Client: The target is a phosphohydrolase from Alphaproteobacteria: MDETQHKRPVPAAGVICFRGDDVLLIRRGAPPREGEWSLPGGRIEWGERAADAALRELREETGCEGEIVGLVDVVDGLLGERHYLLVDYAVRWTSGVPTAGDDAREARFAAPAELAGLGLWSETLRVIEAARALMR

My starting antibody Fv, numbered sequentially along each chain, is: VH: QVQLVQSGAEVKKPGSSVKVSCKASGYIPKYYSINWVRQAPGQGLEWMGEIEPKDGDTYYNEKFKAKATITADKSTSTAYMELSSLRSEDTAVYYCARGFTDEDYTLAYWGQGTTVTVSS VL: DIQMTQSPSSLSASVGDRVTITCRASQDIGNLLNWYQQKPGKAPKLLIYYATTLQSGVPSRFSGSGSGTDFTFTISSLQPEDIATYFCQQTFGDPSTFGGGTKVEIK

Predicted structure:
Amino acid sequence: MDETQHKRPVPAAGVICFRGDDVLLIRRGAPPREGEWSLPGGRIEWGERAADAALRELREETGCEGEIVGLVDVVDGLLGERHYLLVDYAVRWTSGVPTAGDDAREARFAAPAELAGLGLWSETLRVIEAARALMR
Amino acid sequence: QVQLVQSGAEVKKPGSSVKVSCKASGYIPKYYSINWVRQAPGQGLEWMGEIEPKDGDTYYNEKFKAKATITADKSTSTAYMELSSLRSEDTAVYYCARGFTDEDYTLAYWGQGTTVTVSS
Amino acid sequence: DIQMTQSPSSLSASVGDRVTITCRASQDIGNLLNWYQQKPGKAPKLLIYYATTLQSGVPSRFSGSGSGTDFTFTISSLQPEDIATYFCQQTFGDPSTFGGGTKVEIK
């Protein structure tokens, strides 16, 4: 019996990686929204734990390594045409120099003072501050 | 260069089936969907369904789910659409199309189209 | 399904004229509306996505505007190579749906 699959939210892991007070961001290298800043992250693979996906995406997109500090929040990513269910983790940077992955134009740490000027989504700003509170 | 290359035109008898292929090449993001769109002669465009080749997740327009079966071979970046129990009203051009990334259903890249003619 | 009402169904205009095509959605779709050009015998070509964003390589005489339910596509100065049928598409709902098309001809 064939079953037609209905669209479902896509589980994803987001990474809020701190080096000191600075947070790791990536810049989109391709449409849609080319040139926009966001947090590292991506889909959770079948059979993969969400925290492991977070650290894998951190490595793949930025070349950085880190340690999970804690779960920050679960956020609905409805800004695109897909519904992402983002499981966001606070991560402490441990090694690596930010190097943009294949899909990104840039990866770098951003100081707290510059975040307001990067055009980040209001939810991204909110979860960055929530994650900062966990880093203590 | 992103390219979508479809299989050639088909002439089929009523009651038979046809399988159209769509091979993607050039930049292929980690996650993407291949969409199928129908255009009957002199008519507009109808979205038929999509497949995400990496995971095999398939979504259909309810109008076409009894008619079309969409599959993919991720190792060759090729999607397929099989149309069953062909009737004359299935005569159309069938396009495959791809979005920019995994975040949209904007059809940024299109195949050349495959004409399927069903005649007795 | 979300109905996309596109008008006019056809038009004729002179080279250099401003051409305007509209699409109306049966419900609020935000900015999730695309515009395509299709020349006879060819696949559609994406011109504008997210209502207003021009696809790379598309001439600046093409533009889009609107949000919610009412959308407008404009060719600021019609050129001979713009003879085509133009379609809108909404990507908010499931399934995605297209407008009926607008055939543009040169006088």

Where does it sit?

Consultant: On a charged, loop-rich surface including target Lys7, Pro32, Arg43, Glu45, Glu81 and Arg82. Every structure and outcome here is computed, not measured.

Client: Does changing heavy-chain tyrosine 105 to serine and threonine 106 to histidine undermine predicted binding?

Consultant: Yes, the prediction worsens. In CDR-H3, Tyr105 lies against target Lys7, Glu81 and Arg82, while Thr106 hydrogen-bonds to Glu81. The variant has no reliable placement, perhaps because that grip is disturbed.

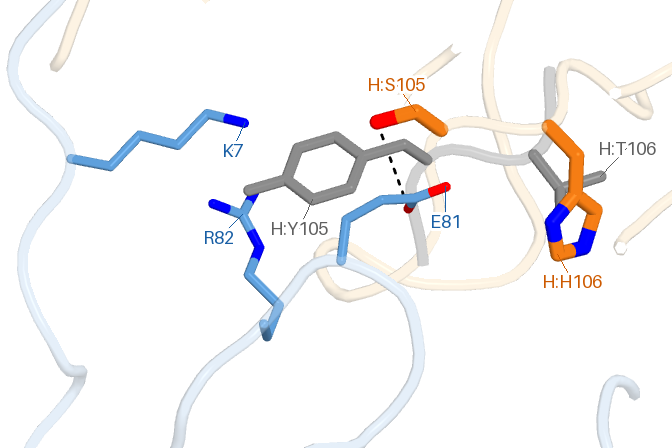
Heavy-chain tyrosine 105 to serine and threonine 106 to histidine near target Lys7, Glu81 and Arg82, with old side chains gray, new ones orange and the target blue. Throughout, dashed lines are the polar contacts of just the one model drawn; the text follows the consensus of the predictions, so the two can differ.

Client: Is it neutral to change heavy-chain glutamate 52 to aspartate, aspartate 102 to serine and glutamate 103 to lysine, plus light-chain threonine 91 to glutamine?

Consultant: No, it's predicted to be very detrimental. The three original acids pair with target Arg28, Arg33, Arg43 and Arg82. Shortening, neutralizing and reversing them plausibly spoils that charge match, though no dependable structure emerges.

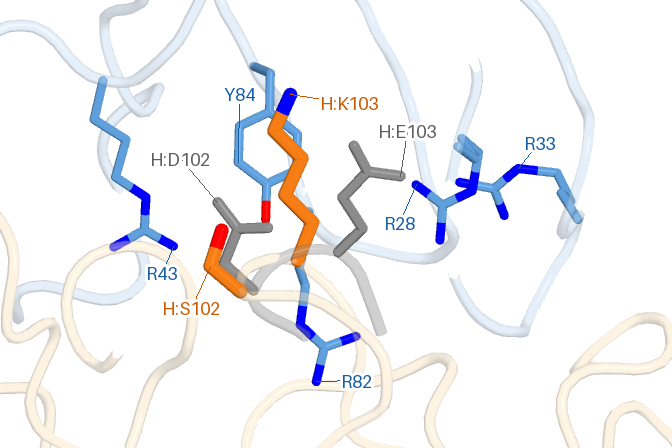
Heavy-chain glutamate 103 to lysine and aspartate 102 to serine near target Arg28, Arg33 and Arg43.

Client: Is weaker binding predicted for heavy-chain threonine 101 to tryptophan, glutamate 103 to threonine and tyrosine 105 to glutamine, plus light-chain threonine 91 to lysine?

Consultant: Yes, it's predicted to be much weaker. The side chains that pair with target Arg28 and Arg33, cover Lys7 and hydrogen-bond to Glu81 are replaced together, and the placement is uncertain.

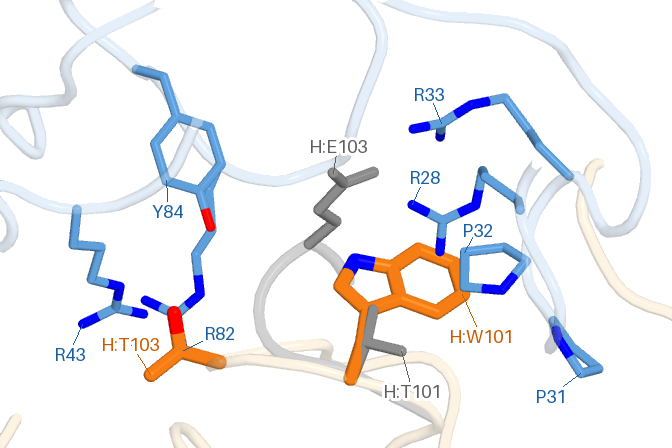
Heavy-chain glutamate 103 to threonine and threonine 101 to tryptophan, overlaid on the earlier pose near target Arg28, Pro32 and Arg33.

Client: Do heavy-chain tyrosine 27 to phenylalanine and light-chain tyrosine 49 to histidine reduce predicted affinity?

Consultant: Yes, predicted affinity falls. Phenylalanine lacks the hydroxyl for a hydrogen bond to target Asp103, a loss that may outweigh His49's closer contact with target Pro32.

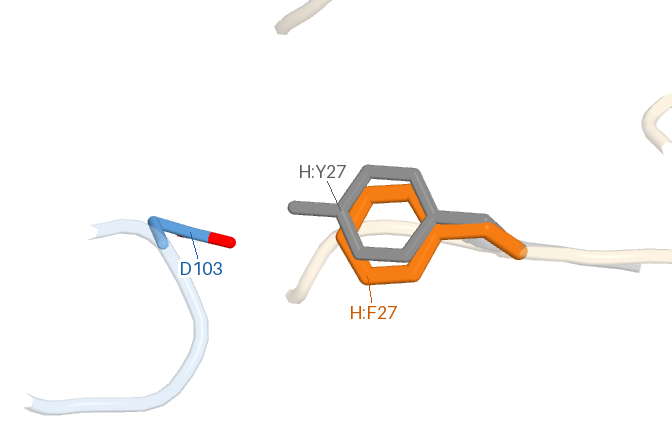
Heavy-chain tyrosine 27 to phenylalanine near target Asp103.

Client: True or false: heavy-chain tyrosine 27 to asparagine, tyrosine 31 to alanine, aspartate 102 to glycine and aspartate 104 to serine would outperform the starting design.

Consultant: False, it's predicted to underperform. The first three lose their hold on target Asp103, Glu45, Arg43 and Tyr84. Ser104 hydrogen-bonds to target Glu81 and heavy-chain Glu103 picks up Arg43, apparently without compensating.

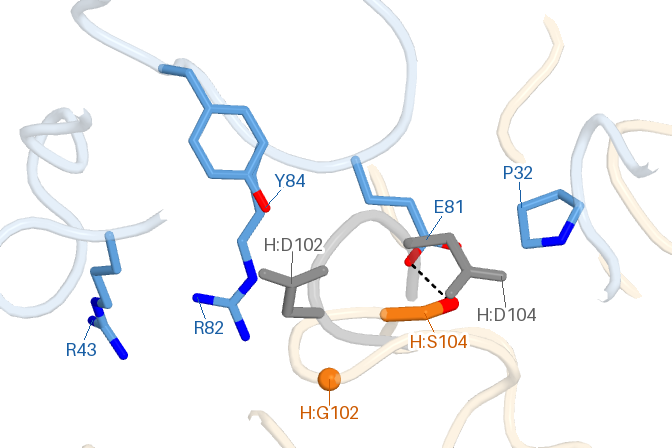
Heavy-chain aspartate 104 to serine and aspartate 102 to glycine near target Arg43, Glu81 and Tyr84.

Client: What would you anticipate from heavy-chain tyrosine 31 to histidine, aspartate 55 to tyrosine, threonine 58 to lysine and threonine 101 to aspartate?

Consultant: A predicted improvement, so all four carry forward. In CDR-H2, Asp55 pairs with target Arg43 but sits near the like-charged Glu45. Tyr55 instead hydrogen-bonds to Glu45 and the Trp46 backbone, and rests against Trp46. That may help, but no mutation is isolated. His31 keeps tyrosine's contacts, Lys58 makes no lasting ones, and Asp101 nears target Asp103, another acid. Heavy-chain Asp104 gains a salt bridge to target Arg82.

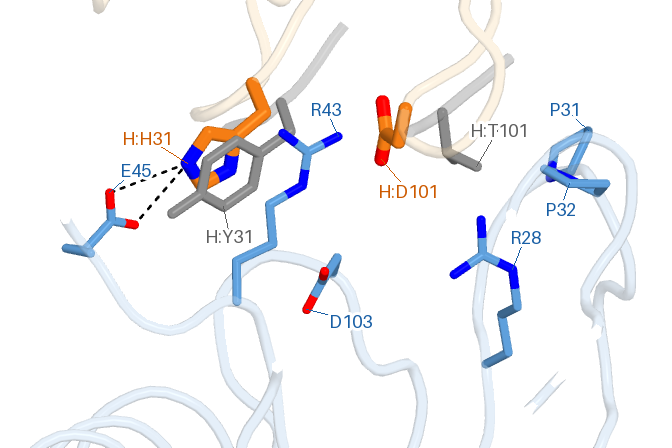
Heavy-chain tyrosine 31 to histidine and threonine 101 to aspartate near target Arg43, Glu45 and Asp103.

Client: Do heavy-chain tyrosine 55 to histidine, tyrosine 59 to alanine and tyrosine 105 to phenylalanine, plus light-chain tyrosine 50 to threonine, undermine the best design so far?

Consultant: Yes, severely, by prediction. His55 only grazes target Glu45, and packing against target Trp46, His6, Lys7, Pro32 and Gly80 disappears, suggesting these tyrosines collectively supply useful surface.

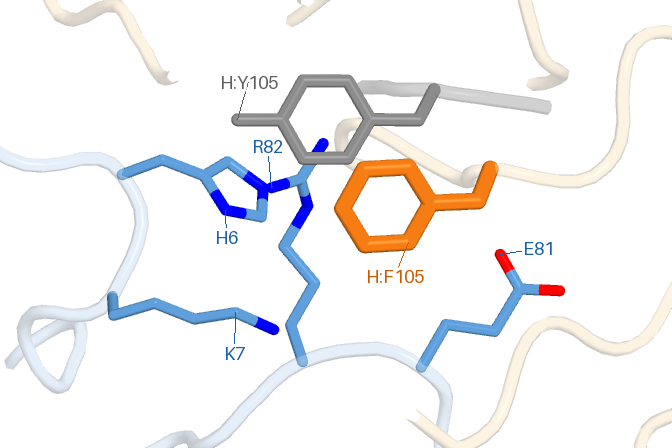
Heavy-chain tyrosine 105 to phenylalanine near target Lys7, Glu81 and Arg82.

Client: Are heavy-chain histidine 31 to tyrosine, tyrosine 55 to aspartate, phenylalanine 100 to tyrosine and tyrosine 105 to alanine neutral?

Consultant: No, they're predicted to be detrimental. Positions 31 and 100 keep their contacts, so suspicion falls on the others. Asp55 regains target Arg43 but gives up Glu45 and Trp46, while Ala105 no longer reaches target Lys7.

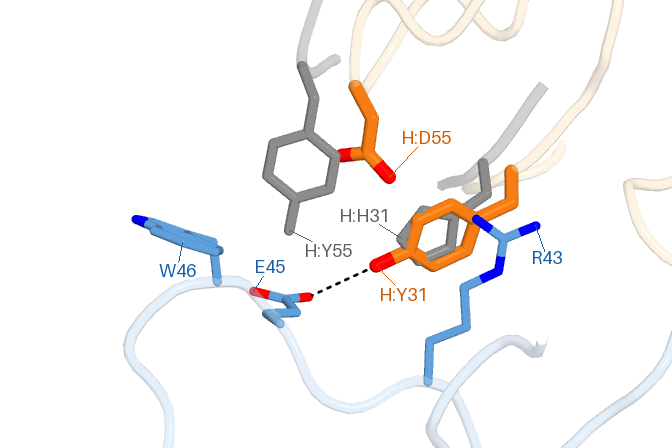
Heavy-chain histidine 31 to tyrosine and tyrosine 55 to aspartate near target Arg43, Glu45 and Trp46.

Client: Is weaker binding predicted for heavy-chain tyrosine 59 to arginine and light-chain glycine 30 to arginine?

Consultant: No, better binding is predicted, and both carry forward. Where Tyr59 touches only target His6, Arg59 stretches along Gln5, His6 and Lys7, and its neighbors gain backbone hydrogen bonds to target Thr4 and Gln5. In CDR-L1, Arg30 adds hydrogen bonds to the backbone of target Leu78 and Gly80, which glycine doesn't reach. Arginine's length plausibly helps at either position.

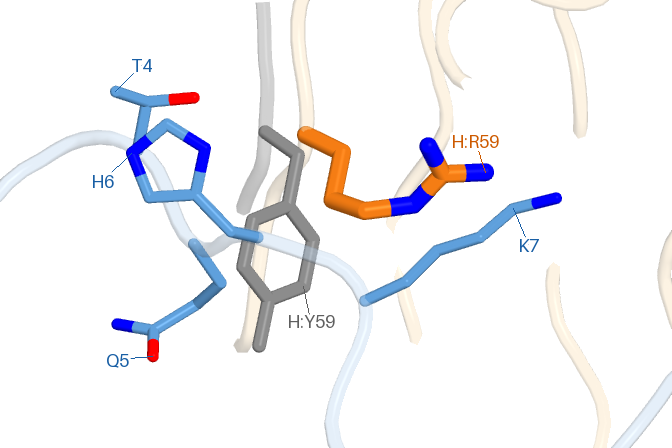
Heavy-chain tyrosine 59 to arginine near target Gln5, His6 and Lys7.

Client: Do heavy-chain lysine 30 to arginine, histidine 31 to isoleucine and aspartate 57 to asparagine, plus light-chain leucine 32 to tryptophan, reduce predicted affinity?

Consultant: Yes, predicted affinity drops sharply. Heavy-chain Arg30 keeps the salt bridges to target Glu57 and Glu60, and Asn57 and Trp32 add hydrogen bonds. But nonpolar Ile31 loses the bond to target Glu45, and heavy-chain Tyr55 leaves Trp46, which may matter more.

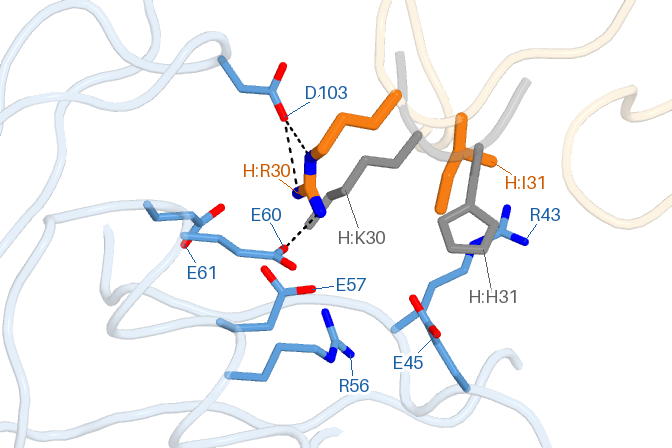
Heavy-chain lysine 30 to arginine and histidine 31 to isoleucine near target Glu45, Glu57 and Glu60.

Client: True or false: heavy-chain glutamate 103 to methionine and aspartate 104 to glycine would outperform the best design so far.

Consultant: False, they're predicted to roughly tie, so neither is kept. Salt bridges to target Arg33 and Arg82 vanish, but so does an acid beside target Glu81. Those effects may cancel.

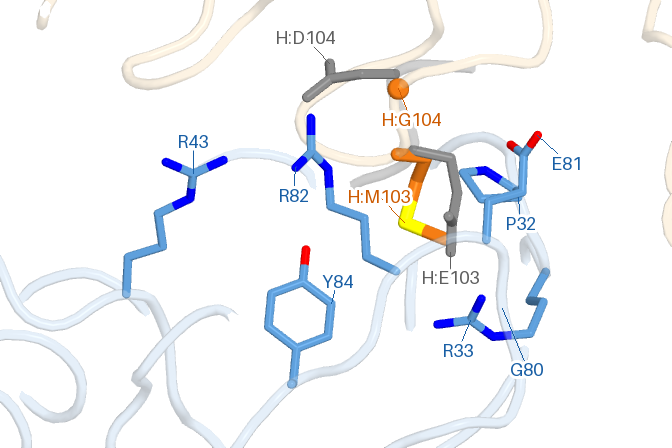
Heavy-chain glutamate 103 to methionine and aspartate 104 to glycine near target Arg33, Glu81 and Arg82.

Client: What would you anticipate from heavy-chain tyrosine 55 to arginine, aspartate 102 to phenylalanine and threonine 106 to isoleucine, plus light-chain tyrosine 50 to phenylalanine?

Consultant: A steep predicted decline. The hydroxyls bonding to target Glu45, Trp46 and Glu81 go, and a greasy ring replaces an acid near target arginines. With no trustworthy pose, the cause stays open.

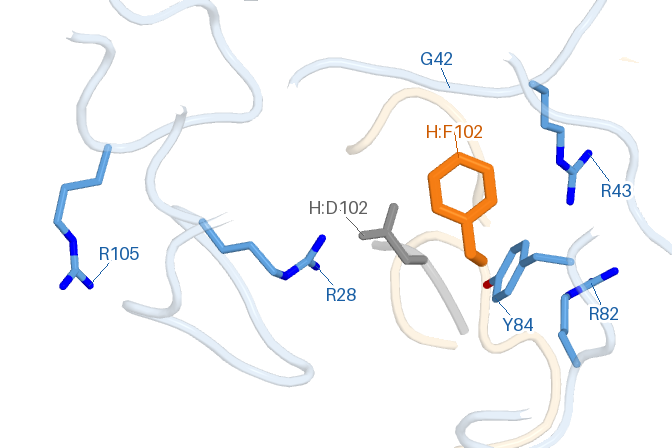
Heavy-chain aspartate 102 to phenylalanine near target Arg28, Arg43 and Tyr84.

Client: Do heavy-chain tyrosine 55 to histidine and light-chain aspartate 94 to lysine undermine predicted binding?

Consultant: Yes, the prediction is far worse. His55 again loses target Trp46 and hardly meets Glu45. Lys94 trades contact with target Lys7 for a bond to the Gln5 backbone, possibly through charge repulsion, and heavy-chain Arg59 lets go of Gln5 and His6.

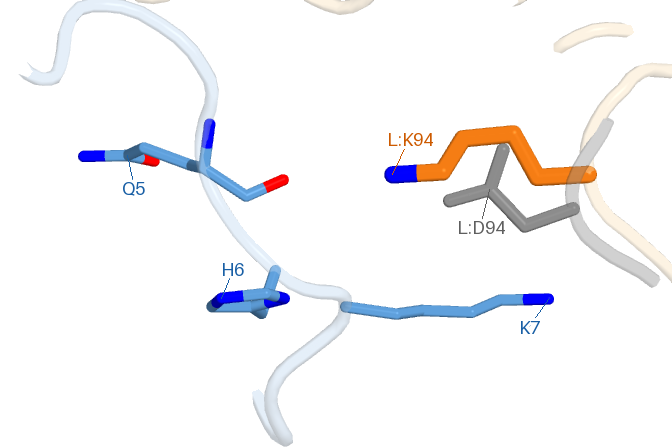
Light-chain aspartate 94 to lysine near target Gln5, His6 and Lys7.

Client: Are heavy-chain phenylalanine 100 to tyrosine and aspartate 102 to tryptophan, plus light-chain tyrosine 49 to methionine and tyrosine 50 to isoleucine, neutral?

Consultant: No, they're predicted to be very detrimental. Tyr100 keeps its contacts and Trp102 leans on target Tyr84, but both light-chain positions retreat from Pro32. The antibody shifts, perhaps from tryptophan's bulk, breaking the bond from heavy-chain His31 to target Glu45 and Tyr55's hold on Trp46.

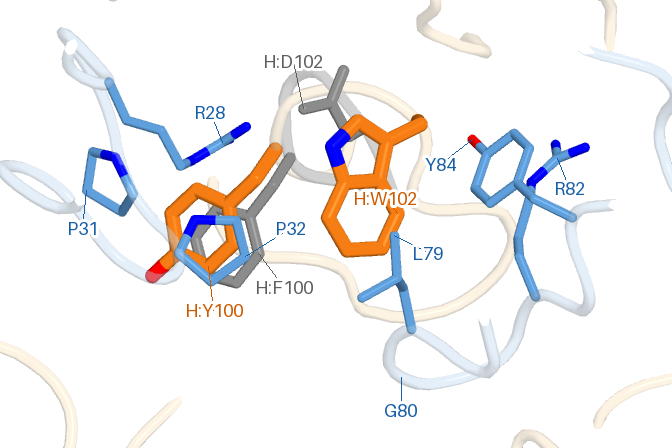
Heavy-chain aspartate 102 to tryptophan and phenylalanine 100 to tyrosine near target Pro32, Arg82 and Tyr84.

Client: Is weaker binding predicted for heavy-chain histidine 31 to lysine, tyrosine 105 to phenylalanine and threonine 106 to isoleucine, plus light-chain phenylalanine 92 to leucine?

Consultant: Yes, weaker binding is predicted. Lys31 abandons target Arg43 and Glu45 for Glu57, which heavy-chain Lys30 loses. Phe105 leaves target Lys7 and Ile106 loses the hydrogen bonds to Glu81, both plausible costs. Leu92 keeps its backbone bond to Lys7.

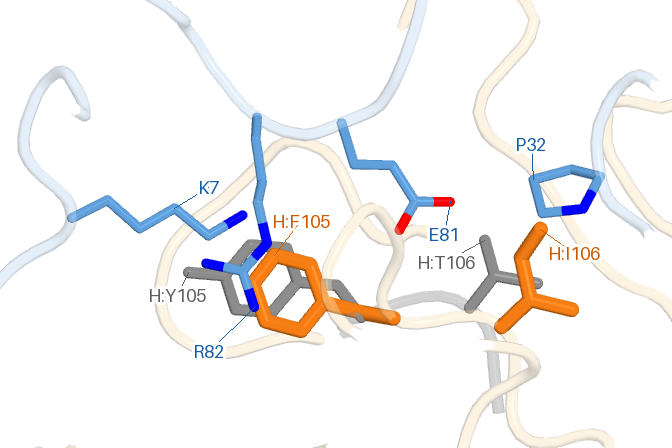
Heavy-chain tyrosine 105 to phenylalanine and threonine 106 to isoleucine near target Lys7, Glu81 and Arg82.

Client: Which design comes out best?

Consultant: The one with heavy-chain His31, Tyr55, Lys58, Arg59 and Asp101 and light-chain Arg30. It's predicted to bind far better than the start, with moderate confidence in the interface.

Its sequence is: VH: QVQLVQSGAEVKKPGSSVKVSCKASGYIPKHYSINWVRQAPGQGLEWMGEIEPKYGDKRYNEKFKAKATITADKSTSTAYMELSSLRSEDTAVYYCARGFDDEDYTLAYWGQGTTVTVSS VL: DIQMTQSPSSLSASVGDRVTITCRASQDIRNLLNWYQQKPGKAPKLLIYYATTLQSGVPSRFSGSGSGTDFTFTISSLQPEDIATYFCQQTFGDPSTFGGGTKVEIK

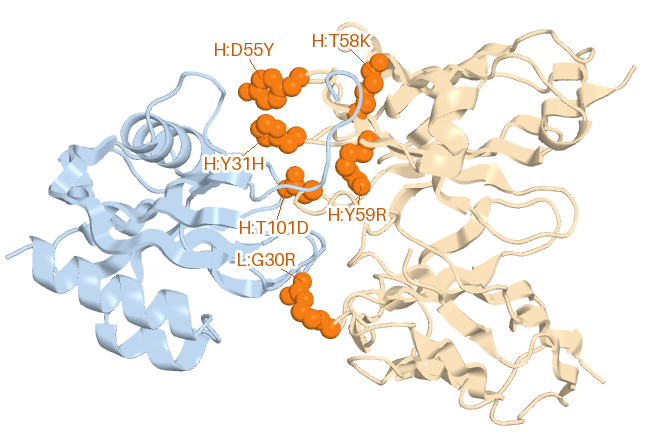
The final complex, with the target pale blue, the binder pale orange and side chains that differ from the start as orange spheres.

Client: What does this target want from a binder?

Consultant: The predictions favor tyrosine at heavy-chain 55, offering a ring and hydroxyl to target Glu45 and Trp46, supported by a hydrogen-bonding ring at heavy-chain 31. Around target Glu81, they favor heavy-chain Tyr105 and the hydroxyls of heavy-chain Thr106 and light-chain Thr91. Long arginines at heavy-chain 59 and light-chain 30 reach the flanking loops, while aromatics at heavy-chain 100 and light-chain 50 cover target Pro32. Heavy-chain 103 and 104 look more forgiving.

They disfavor stripping those rings and hydroxyls, bulk at heavy-chain 102, and lysines facing the target's basic residues. Since mutations always come in groups, each preference is an inference.